The surface this nanobody covers on its target, a DUF192 domain-containing protein, is made mostly of loops. They present a patch of aromatic side chains and, beside it, a stretch of backbone open to hydrogen bonding. All structures and binding effects described here are computed predictions, not experimental measurements.

Target sequence: MLQVDNLTQRTRIVQDGRVANTFWTRMKGLMGVRDLPPGDGLLLTPANSIHTHFMAIPIDVLYVRSDGRVIDVDENLRPWRFARIRRQARFVIELPAGTIARQGIAVGDTIGIHY

Starting nanobody: QVQLVESGGGLVQAGGSLRLSCAASGSTISDYIMGWYRQAPGKQRELVAVINPAGRIHYADSVEGRSTISSDNAKNTVYLQLSSLKPEDTAVYYCNAFRSFLGALNEDQIYWGQGTQVTVSS

Predicted complex (target, then binder):
């Protein structure tokens, strides 16, 4: 079970998330027309970009350096896209669209990742 | 390492047809999501069509009903048949291959061809 904290803002971003390794087989069925799977986040590791091909809905994305710093974000990334490469990212976190705005997640925040 | 070489572009009159080919080498295409993208001058690159290893296909709205993507695994080649061509289809068409774990990408997991020019005259 993935949990992600915003250590800068002292908030919880992801309470019951998934990690790509163990989630891969289940996500294969979700690449069609279904919404983001149950849970409030997906960690992709290692990764410095993502694609949204075969997704049904847009998502929010955090690009995270190995030390936990959020170095960039994509808000409302639409299906059928390649995201721009962020060379310093080692983790990418997919979130439901609107999460970044609702929680005020900012570039420069430090996050803690637990799974 | 996958290399992709497009062919089949050229000058065609409106209403005409072309078949674009993308020959892959260095790996087999059967494990890759294969796609065609295009870029007109002054515009961003846009998706045209994509096919995944399971045979699922998606077409952009602008070409749906006028295009067919297919693969021939024995020839390690992906095709895009374009018909009822319009001047607005004029662009460089790029073949793309990628394989990712649940959306995860690194720079070295996406392959692009050099592109083939399609020009549709009125």
């Amino acid at each position: 079970m993935l949990q992600v904290d915003n250590l800068t803002q002292r908030t919880r971003i992801v309470q019951d998330g998934r990690v790509a390794n163990t989630f891969w087989t289940r996500m294969k069925g979700l690449m069609g027309v279904r919404d983001l799977p149950p849970g409030d986040g997906l960690l992709l590791t290692p990764a410095n970009s993502i694609h949204t091909h075969f997704m049904a809905i847009p998502i929010d994305v955090l690009y995270v350096r190995s030390d936990g710093r959020v170095i960039d974000v994509d808000e409302n990334l639409r299906p059928w896209r390649f995201a721009r490469i962020r060379r310093q990212a080692r983790f990418v976190i997919e979130l439901p669209a609107g999460t970044i705005a609702r929680q005020g997640i900012a570039v420069g925040d430090t996050i803690g990742i637990h799974y | 390492q996958v290399q992709l070489v497009e062919s089949g572009g050229g000058l065609v009159q409106a209403g005409g047809s072309l078949r674009l080919s993308c020959a892959a080498s260095g790996s087999t295409i059967s494990d890759y999501i294969m796609g065609w993208y295009r870029q007109a001058p002054g515009k961003q690159r846009e998706l045209v069509a994509v096919i995944n290893p399971a045979g699922r296909i998606h077409y952009a709205d602008s070409v749906e009903g006028r295009s067919t993507i297919s693969s021939d695994n024995a020839k390690n080649t992906v095709y895009l048949q374009l018909s009822s061509l319009k001047p607005e289809d004029t662009a460089v068409y790029y073949c793309n291959a990628f394989r990712s774990f649940l959306g995860a990408l690194n720079e070295d997991q996406i392959y692009w061809g050099q592109g083939t020019q399609v020009t549709v005259s009125s």

Numbering runs sequentially along each chain and follows no antibody scheme. At the start, CDR1, CDR2 and part of the framework meet target Phe54, Trp80 and Phe82, while CDR3 runs along target Asn48 to His51. Residues belong to the nanobody unless marked as the target's. Each variant is made from the running best, initially the starting design, and compared with it.

## Variant 1: position 58

What does leucine in place of His58, in CDR2, do?

The variant is predicted to bind much more weakly. His58 rests against target Trp80, whereas the leucine variant cannot be placed reliably on the target. A flat, polar ring may suit that tryptophan better than a branched aliphatic chain.

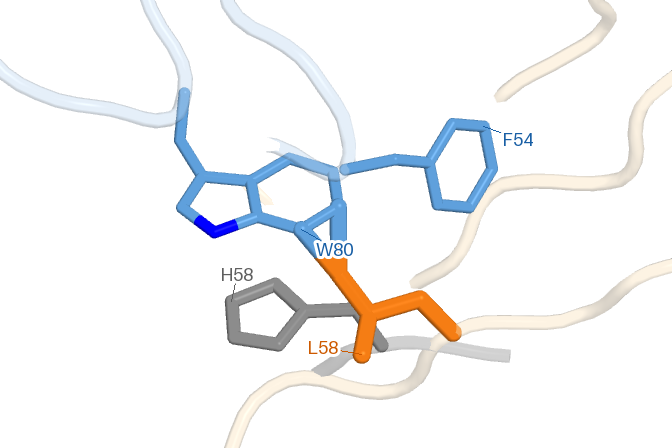
Leucine (orange) in place of His58 (gray), with target Phe54 and Trp80 in blue. Only one of the repeated predictions is pictured each time, with dashes for its possible hydrogen bonds; the discussion ignores those that don't recur across predictions.

## Variant 2: positions 103 and 107

How does CDR3 respond to tyrosines in place of Gly103 and Glu107?

This is a far poorer predicted binder, with no dependable binding arrangement. Gly103 normally forms a backbone-to-backbone hydrogen bond with target His51, and Glu107 touches target Ile85. A ring at 103 could obstruct the close approach of the backbones, though either substitution may be responsible.

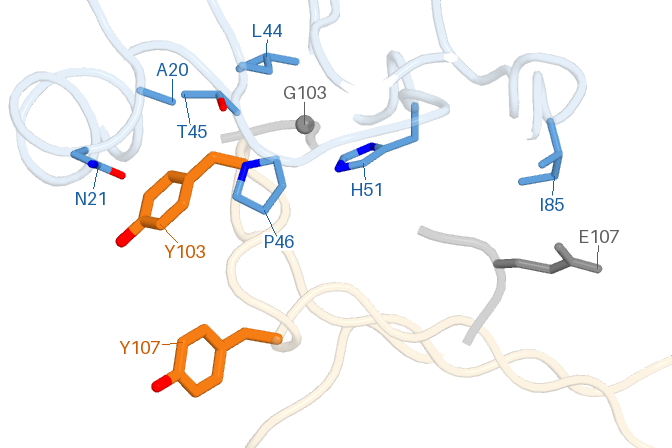
Tyrosines in place of Gly103 and Glu107, overlaid on the earlier pose near target Leu44, His51 and Ile85.

## Variant 3: positions 58, 98 and 102

What follows from tyrosine in place of His58, histidine in place of Phe98 and phenylalanine in place of Leu102?

The result is expected to be a much weaker binder. In the running best, His58 meets target Trp80, Phe98 lies against target His51, His53 and Phe82, and Leu102 touches target Ala20 and Trp24. The variant yields no trustworthy complex, so the loss cannot be traced to one site.

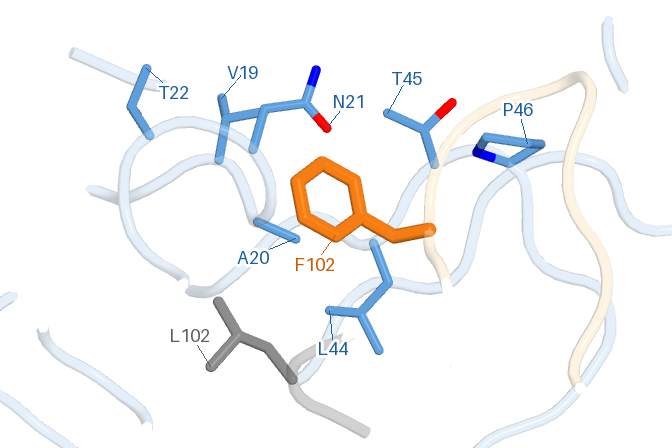
Phenylalanine in place of Leu102, overlaid on the earlier pose near target Ala20, Asn21 and Leu44.

## Variant 4: position 100

What happens with glycine in place of Ser100, in CDR3?

The variant is predicted to bind more tightly and becomes the running best. Serine hydrogen-bonds to target His51, which glycine only grazes, so the contacts do not explain the gain. Glycine's wider range of backbone angles may let the loop settle more comfortably.

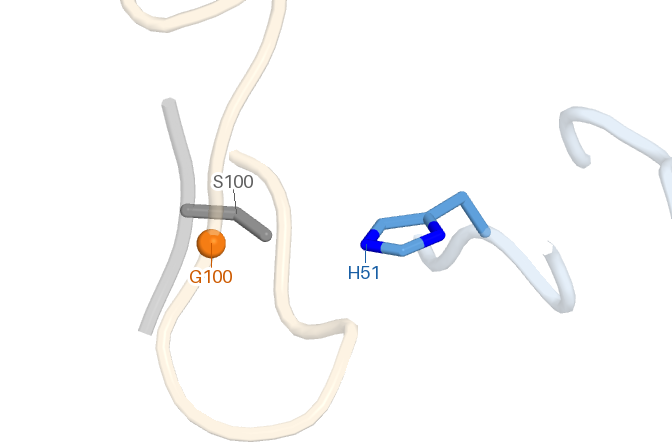
Glycine in place of Ser100, beside target His51.

## Variant 5: position 102

And glycine in place of Leu102, further along the loop?

This one is a poorer predicted binder. Leucine's packing against target Ala20 and Trp24 gives way to faint contact with target Met27, Gly29 and Glu94. Ala104 picks up target Ala47, but Phe101 leaves target Thr25, and Leu105 and Asn106 lose their hydrogen bonds to the backbone of target Asn48. In this setting, leucine seems to steady its neighbours.

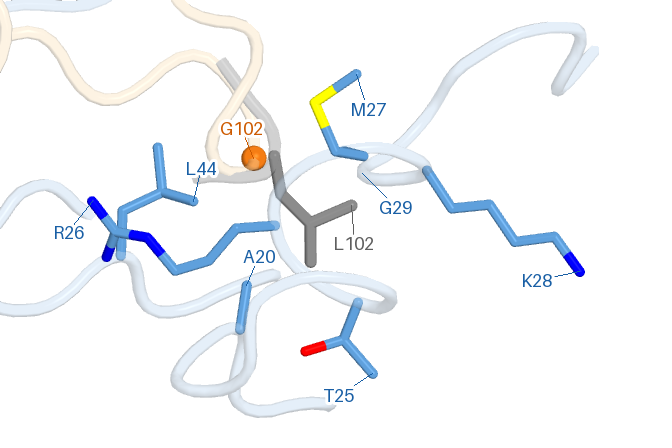
Glycine in place of Leu102, near target Ala20, Met27 and Gly29.

## Variant 6: position 101

Does serine in place of Phe101 matter?

Predicted binding is about the same, and the running best stands. The ring lies on target Thr22 and Thr25, while serine scarcely reaches the latter. Arg56 gains contact with target Phe54, so the ring's packing may be either minor or compensated.

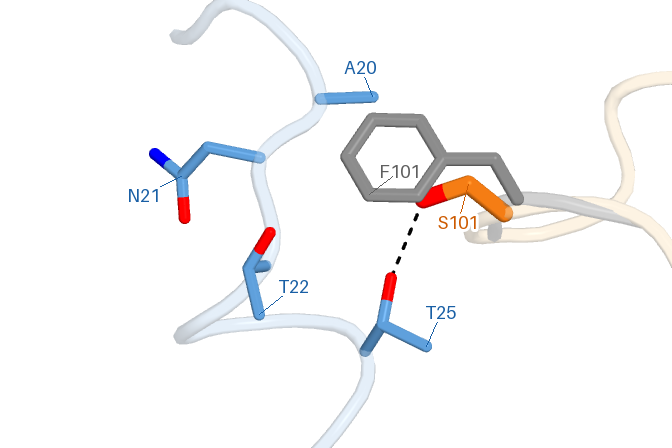
Serine in place of Phe101, near target Thr22 and Thr25.

## Variant 7: positions 58, 105 and 110

What comes of arginine in place of His58, phenylalanine in place of Leu105 and alanine in place of Ile110?

The combination is predicted to bind far more weakly and finds no convincing position. It alters the contacts of His58 with target Trp80 and of Ile110 with target Phe82. It also enlarges Leu105, which nestles among target Ser49, Ile50, His51 and Phe82 while pairing its backbone with target Asn48 and Ser49. Crowding and lost packing are both plausible causes.

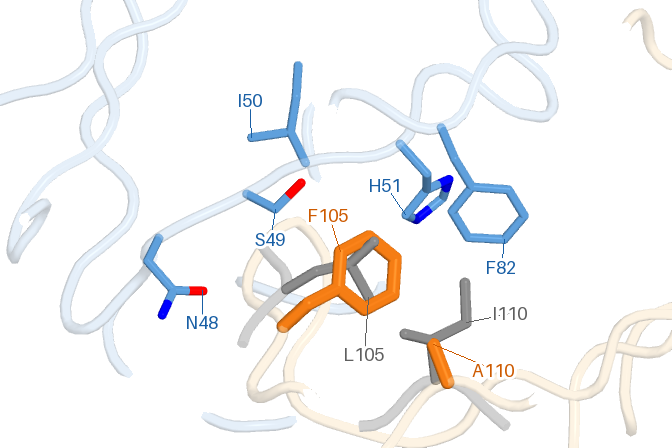
Phenylalanine in place of Leu105 and alanine in place of Ile110, with target Asn48 to His51 and Phe82.

## Variant 8: position 50

What does isoleucine in place of Val50 change in CDR2?

The variant is expected to bind about as well, and valine stays. Both residues touch target Phe54 and Trp80, and the longer isoleucine also reaches target His53. There appears to be room for the extra carbon but little reward.

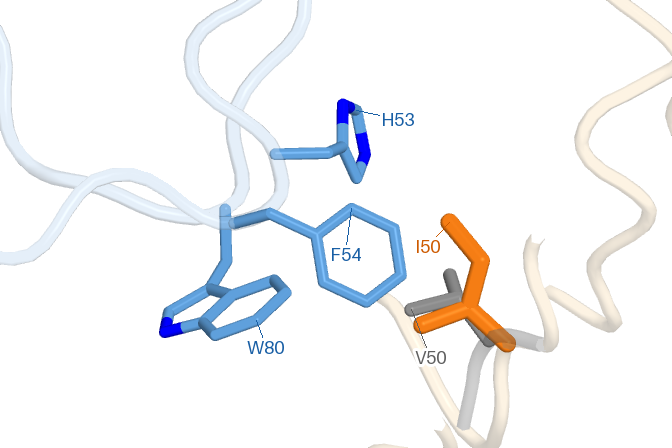
Isoleucine in place of Val50, with target His53, Phe54 and Trp80.

## Variant 9: position 96

How does lysine fare in place of Asn96, at the base of CDR3?

It makes a poorer predicted binder. Lysine lies against target Phe82, which asparagine only brushes, and Arg56 gains target Phe54. However, Trp112 loses target Phe82, and Asn106 loses its hydrogen bond to target Asn48. The long side chain may win its contact by displacing a better partner.

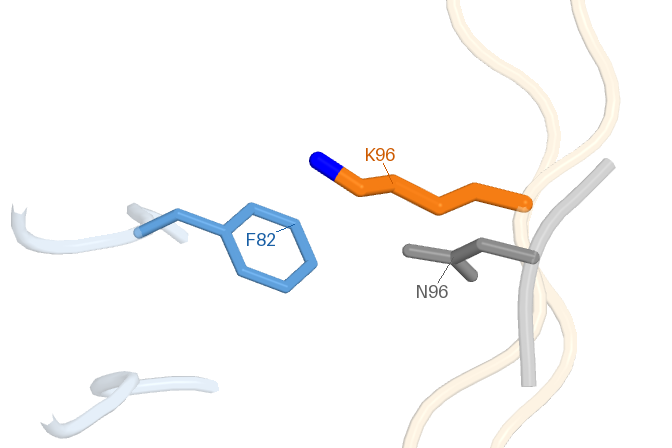
Lysine in place of Asn96, beside target Phe82.

## Variant 10: positions 33 and 105

What about methionine in place of Ile33, in CDR1, with tyrosine in place of Leu105?

This variant is expected to be a far weaker binder, and its placement is uncertain. Ile33 ordinarily contacts target Phe54, and Leu105 sits between target Ser49 to His51 and Phe82. As in variant 7, an aromatic ring may fit poorly at 105, but neither variant tests it alone.

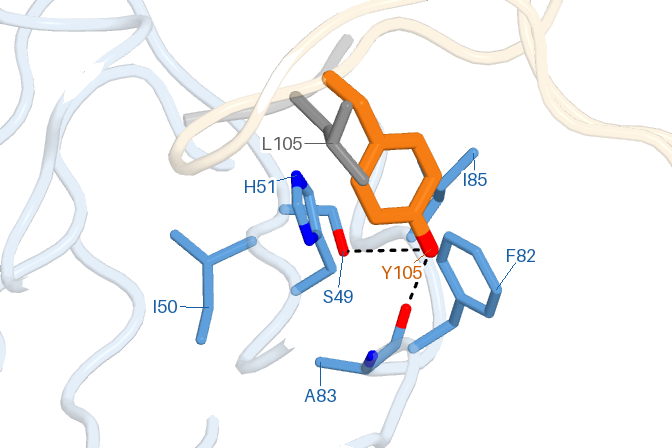
Tyrosine in place of Leu105, among target Ser49, Ile50, His51 and Phe82.

## Variant 11: positions 54, 102 and 110

What results from valine in place of Ala54, glycine in place of Leu102 and leucine in place of Ile110?

The variant is a better predicted binder, and all three substitutions carry forward. In CDR2, Val54 reaches the hydrophobic target residues Leu30 and Met31, where alanine has no lasting contact. Gly102 gives up target Ala20 and Trp24 for a backbone hydrogen bond to target Arg34, and Leu110 keeps the contact with target Phe82. Arg56 also gains target Phe54, and Phe101 target Arg26.

Because Gly102 alone is unfavorable in variant 5, its companions probably either outweigh its cost or change how it sits.

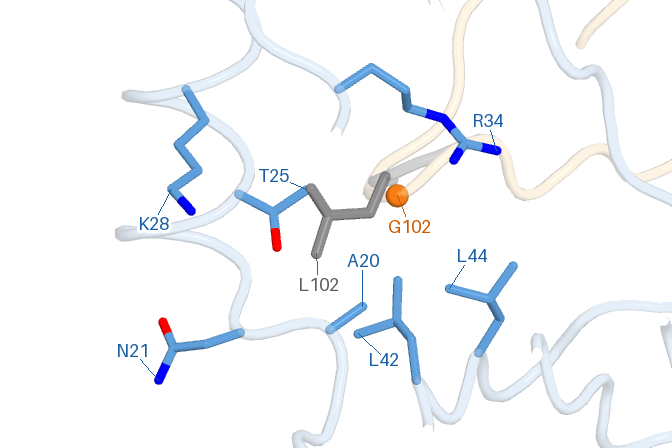
Glycine in place of Leu102, with target Ala20, Thr25 and Arg34.

## Variant 12: positions 33, 56 and 102

What is the effect of phenylalanine in place of Ile33, asparagine in place of Arg56 and leucine in place of Gly102?

The nanobody is predicted to bind more weakly. Phe33 keeps target Phe54 and adds target His51, while Leu102 keeps the bond to target Arg34 and adds target Thr25 and Leu42. The shorter Asn56 still touches target Phe54 but lacks arginine's hydrogen bond to the backbone of target Gly32, and Phe101 loses target Thr22. These losses may outweigh the added packing.

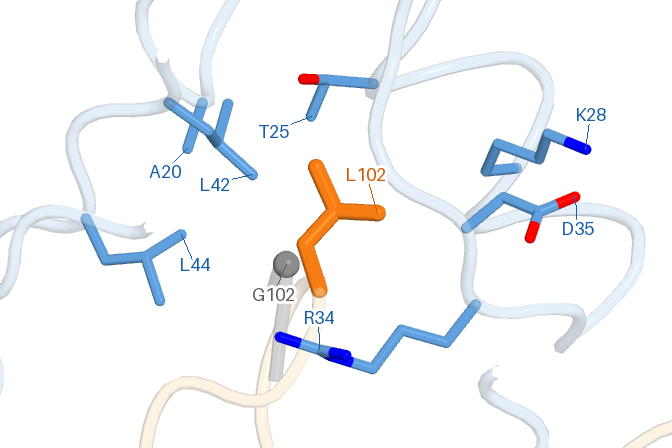
Leucine in place of Gly102, near target Thr25, Arg34 and Leu42.

## Variant 13: positions 101 and 109

How do serine in place of Phe101 and aspartate in place of Gln109 act together?

The variant is expected to be a stronger binder and becomes the running best. Position 101 trades target Thr22, Thr25 and Arg26 for target Ala20, and neither residue at 109 has a steady partner. Glu107 leaves target Ile85 and, in this design, forms a salt bridge with target Arg87. Ser101 alone is neutral in an earlier background, so the gain may come from Asp109 or from context; the contacts do not settle it.

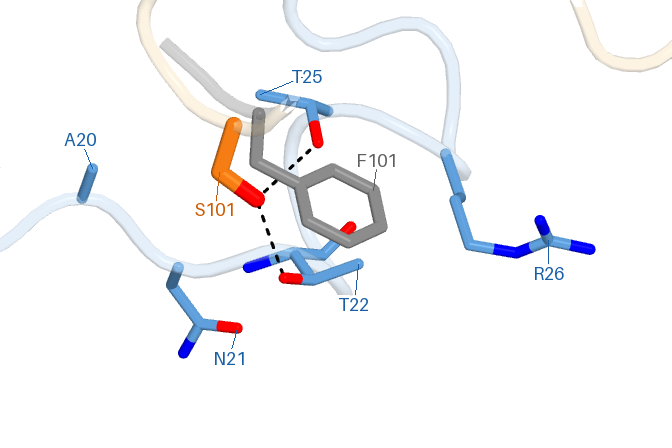
Serine in place of Phe101, with target Ala20, Thr22, Thr25 and Arg26.

## Variant 14: positions 102, 105 and 107

What if CDR3 has lysine in place of Gly102, methionine in place of Leu105 and tyrosine in place of Glu107?

The result is a poorer predicted binder. Lys102 retains the backbone bond to target Arg34 and adds target Ala20, and Met105 reproduces leucine's contacts. Tyr107 forfeits the salt bridge to target Arg87 and merely skims target Asn48 and Ile85, while Val50 loses target Trp80. The missing charge pair is a plausible cause, though it is not isolated.

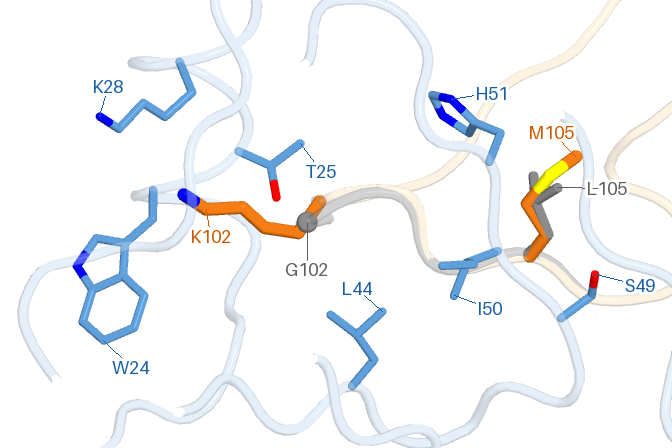
Methionine in place of Leu105 and lysine in place of Gly102, near target Trp24, Thr25 and Ser49 to His51.

## Variant 15: positions 31, 98 and 104

Where do tyrosine in place of Asp31, valine in place of Phe98 and phenylalanine in place of Ala104 lead?

The variant is predicted to bind much more weakly, and it shifts on the target. Val98 keeps target His51 and Phe82 but loses target His53. Phe104 loses alanine's contact with target Leu44 and makes only glancing ones, as does Tyr31 at a previously unengaged CDR1 position.

New backbone hydrogen bonds from Gly100 and Ser101 replace those from Gly102 to target Arg34 and Gly103 to target His51, and Leu47 leaves target Trp80. Changing side-chain sizes may have unseated CDR3.

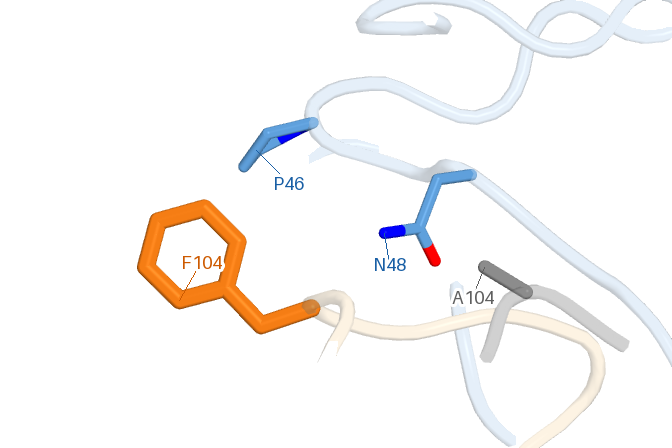
Phenylalanine in place of Ala104 near target Pro46 and Asn48, with the old binder overlaid on the new pose.

## Variant 16: positions 33, 105 and 107

What do valine in place of Ile33, phenylalanine in place of Leu105 and glycine in place of Glu107 produce?

They give a far poorer predicted binder in an altered position. Val33 hardly reaches target Phe54, and Gly107 cannot pair with target Arg87. Phe105 keeps leucine's packing partners but loses the backbone bonds to target Asn48 and Ser49, suggesting that the ring pries the chains apart. Contacts made by Val50, Gly102 and Ala104 also disappear, and all three substitutions may contribute.

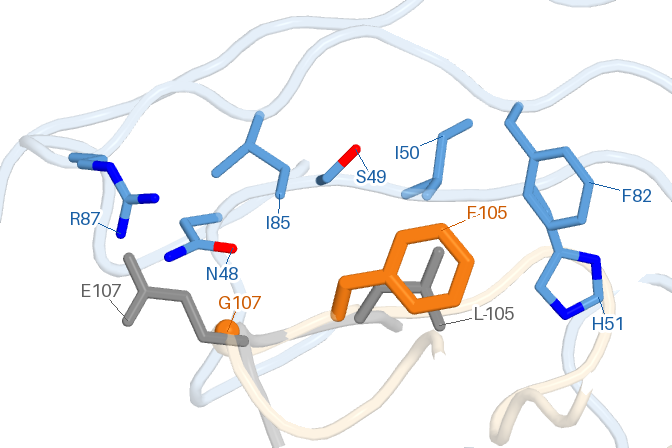
Phenylalanine in place of Leu105 and glycine in place of Glu107, with target Asn48, Ser49, Phe82 and Arg87.

## Variant 17: position 102

What does asparagine in place of Gly102 do by itself?

The variant is expected to be a much weaker binder. Instead of glycine's backbone bond to target Arg34, asparagine hydrogen-bonds to target Glu94 and the backbone of target Leu30, and lies against target Gly29, Leu30 and Met55. The nanobody moves, so these local gains may come at the expense of the overall fit.

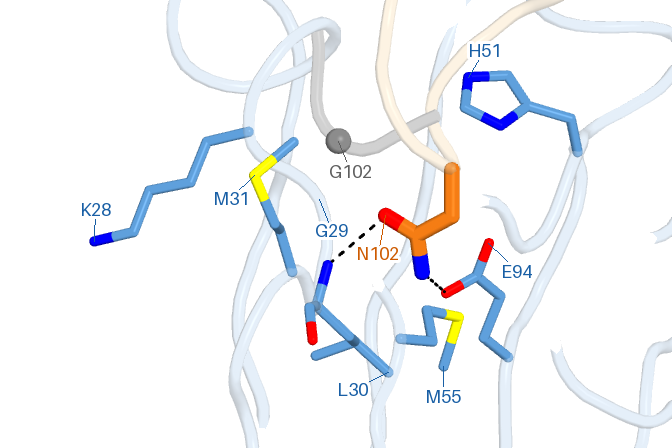
Asparagine in place of Gly102 near target Gly29, Leu30, Met55 and Glu94, with the old binder overlaid on the new pose.

## Variant 18: position 101

And asparagine in place of Ser101, next door?

Predicted binding is essentially unchanged, so serine remains. Contact moves from target Ala20 to target Thr22 and Thr25, and this surface seems to accept either small polar residue.

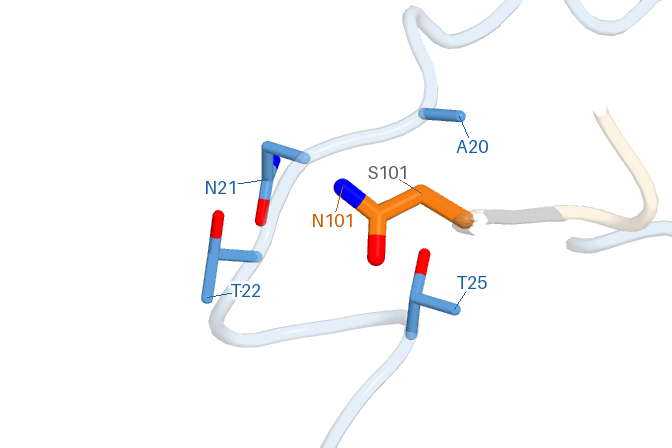
Asparagine in place of Ser101, with target Ala20, Thr22 and Thr25.

## Variant 19: positions 56, 57 and 101

What happens with glycine in place of Arg56, threonine in place of Ile57 and tyrosine in place of Ser101?

The nanobody is predicted to bind far more weakly and sits differently. Gly56 loses arginine's hydrogen bonds to the backbone of target Met31 and Gly32, and its packing against target Gly32, Val33 and Phe54. Position 57 stays unengaged, and Tyr101 meets target Met27 instead of target Ala20. The bonds from Gly102 to target Arg34 and Asn106 to target Pro46 also go. Losing arginine may release CDR2, although the bulky tyrosine could contribute.

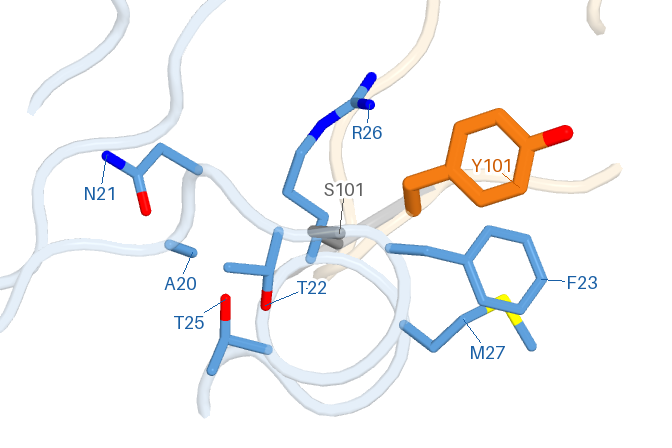
Tyrosine in place of Ser101, near target Ala20, Thr25 and Met27.

## What the predictions favor

The overall best is variant 13: QVQLVESGGGLVQAGGSLRLSCAASGSTISDYIMGWYRQAPGKQRELVAVINPVGRIHYADSVEGRSTISSDNAKNTVYLQLSSLKPEDTAVYYCNAFRGSGGALNEDDLYWGQGTQVTVSS

It carries valine in place of Ala54, glycines in place of Ser100 and Leu102, serine in place of Phe101, aspartate in place of Gln109 and leucine in place of Ile110. It is a far better predicted binder than the start, with an interface modelled at moderate confidence.

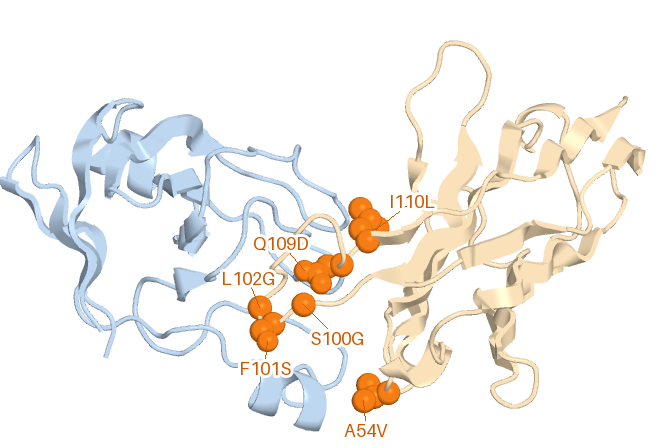
The final complex, with the target pale blue, the nanobody pale orange and the substituted side chains as orange spheres.

The predictions favor a CDR3 that lies close along the target backbone, with Gly103 bonding to target His51, Leu105 to target Asn48 and Ser49, and Asn106 to target Pro46 and Asn48. That arrangement goes with glycine at 100, small residues at 103 and 104, an aliphatic side chain at 105 and an acid at 107 facing target Arg87. Position 101 is fairly tolerant, while the preference at 102 appears to depend on context.

On the aromatic patch, they favor keeping Phe98, Tyr37, Leu110 and Trp112 around target Phe82, His58 against target Trp80, and branched hydrophobic residues at 33 and 50 against target Phe54, with the long Arg56 reaching the target backbone nearby.

Single substitutions argue against leucine at 58, lysine at 96 and asparagine at 102. Combinations suggest, less directly, avoiding aromatic rings at 103 to 105 and keeping both Arg56 and Glu107. Extra contacts seem to offer little when they disturb the seating of CDR3.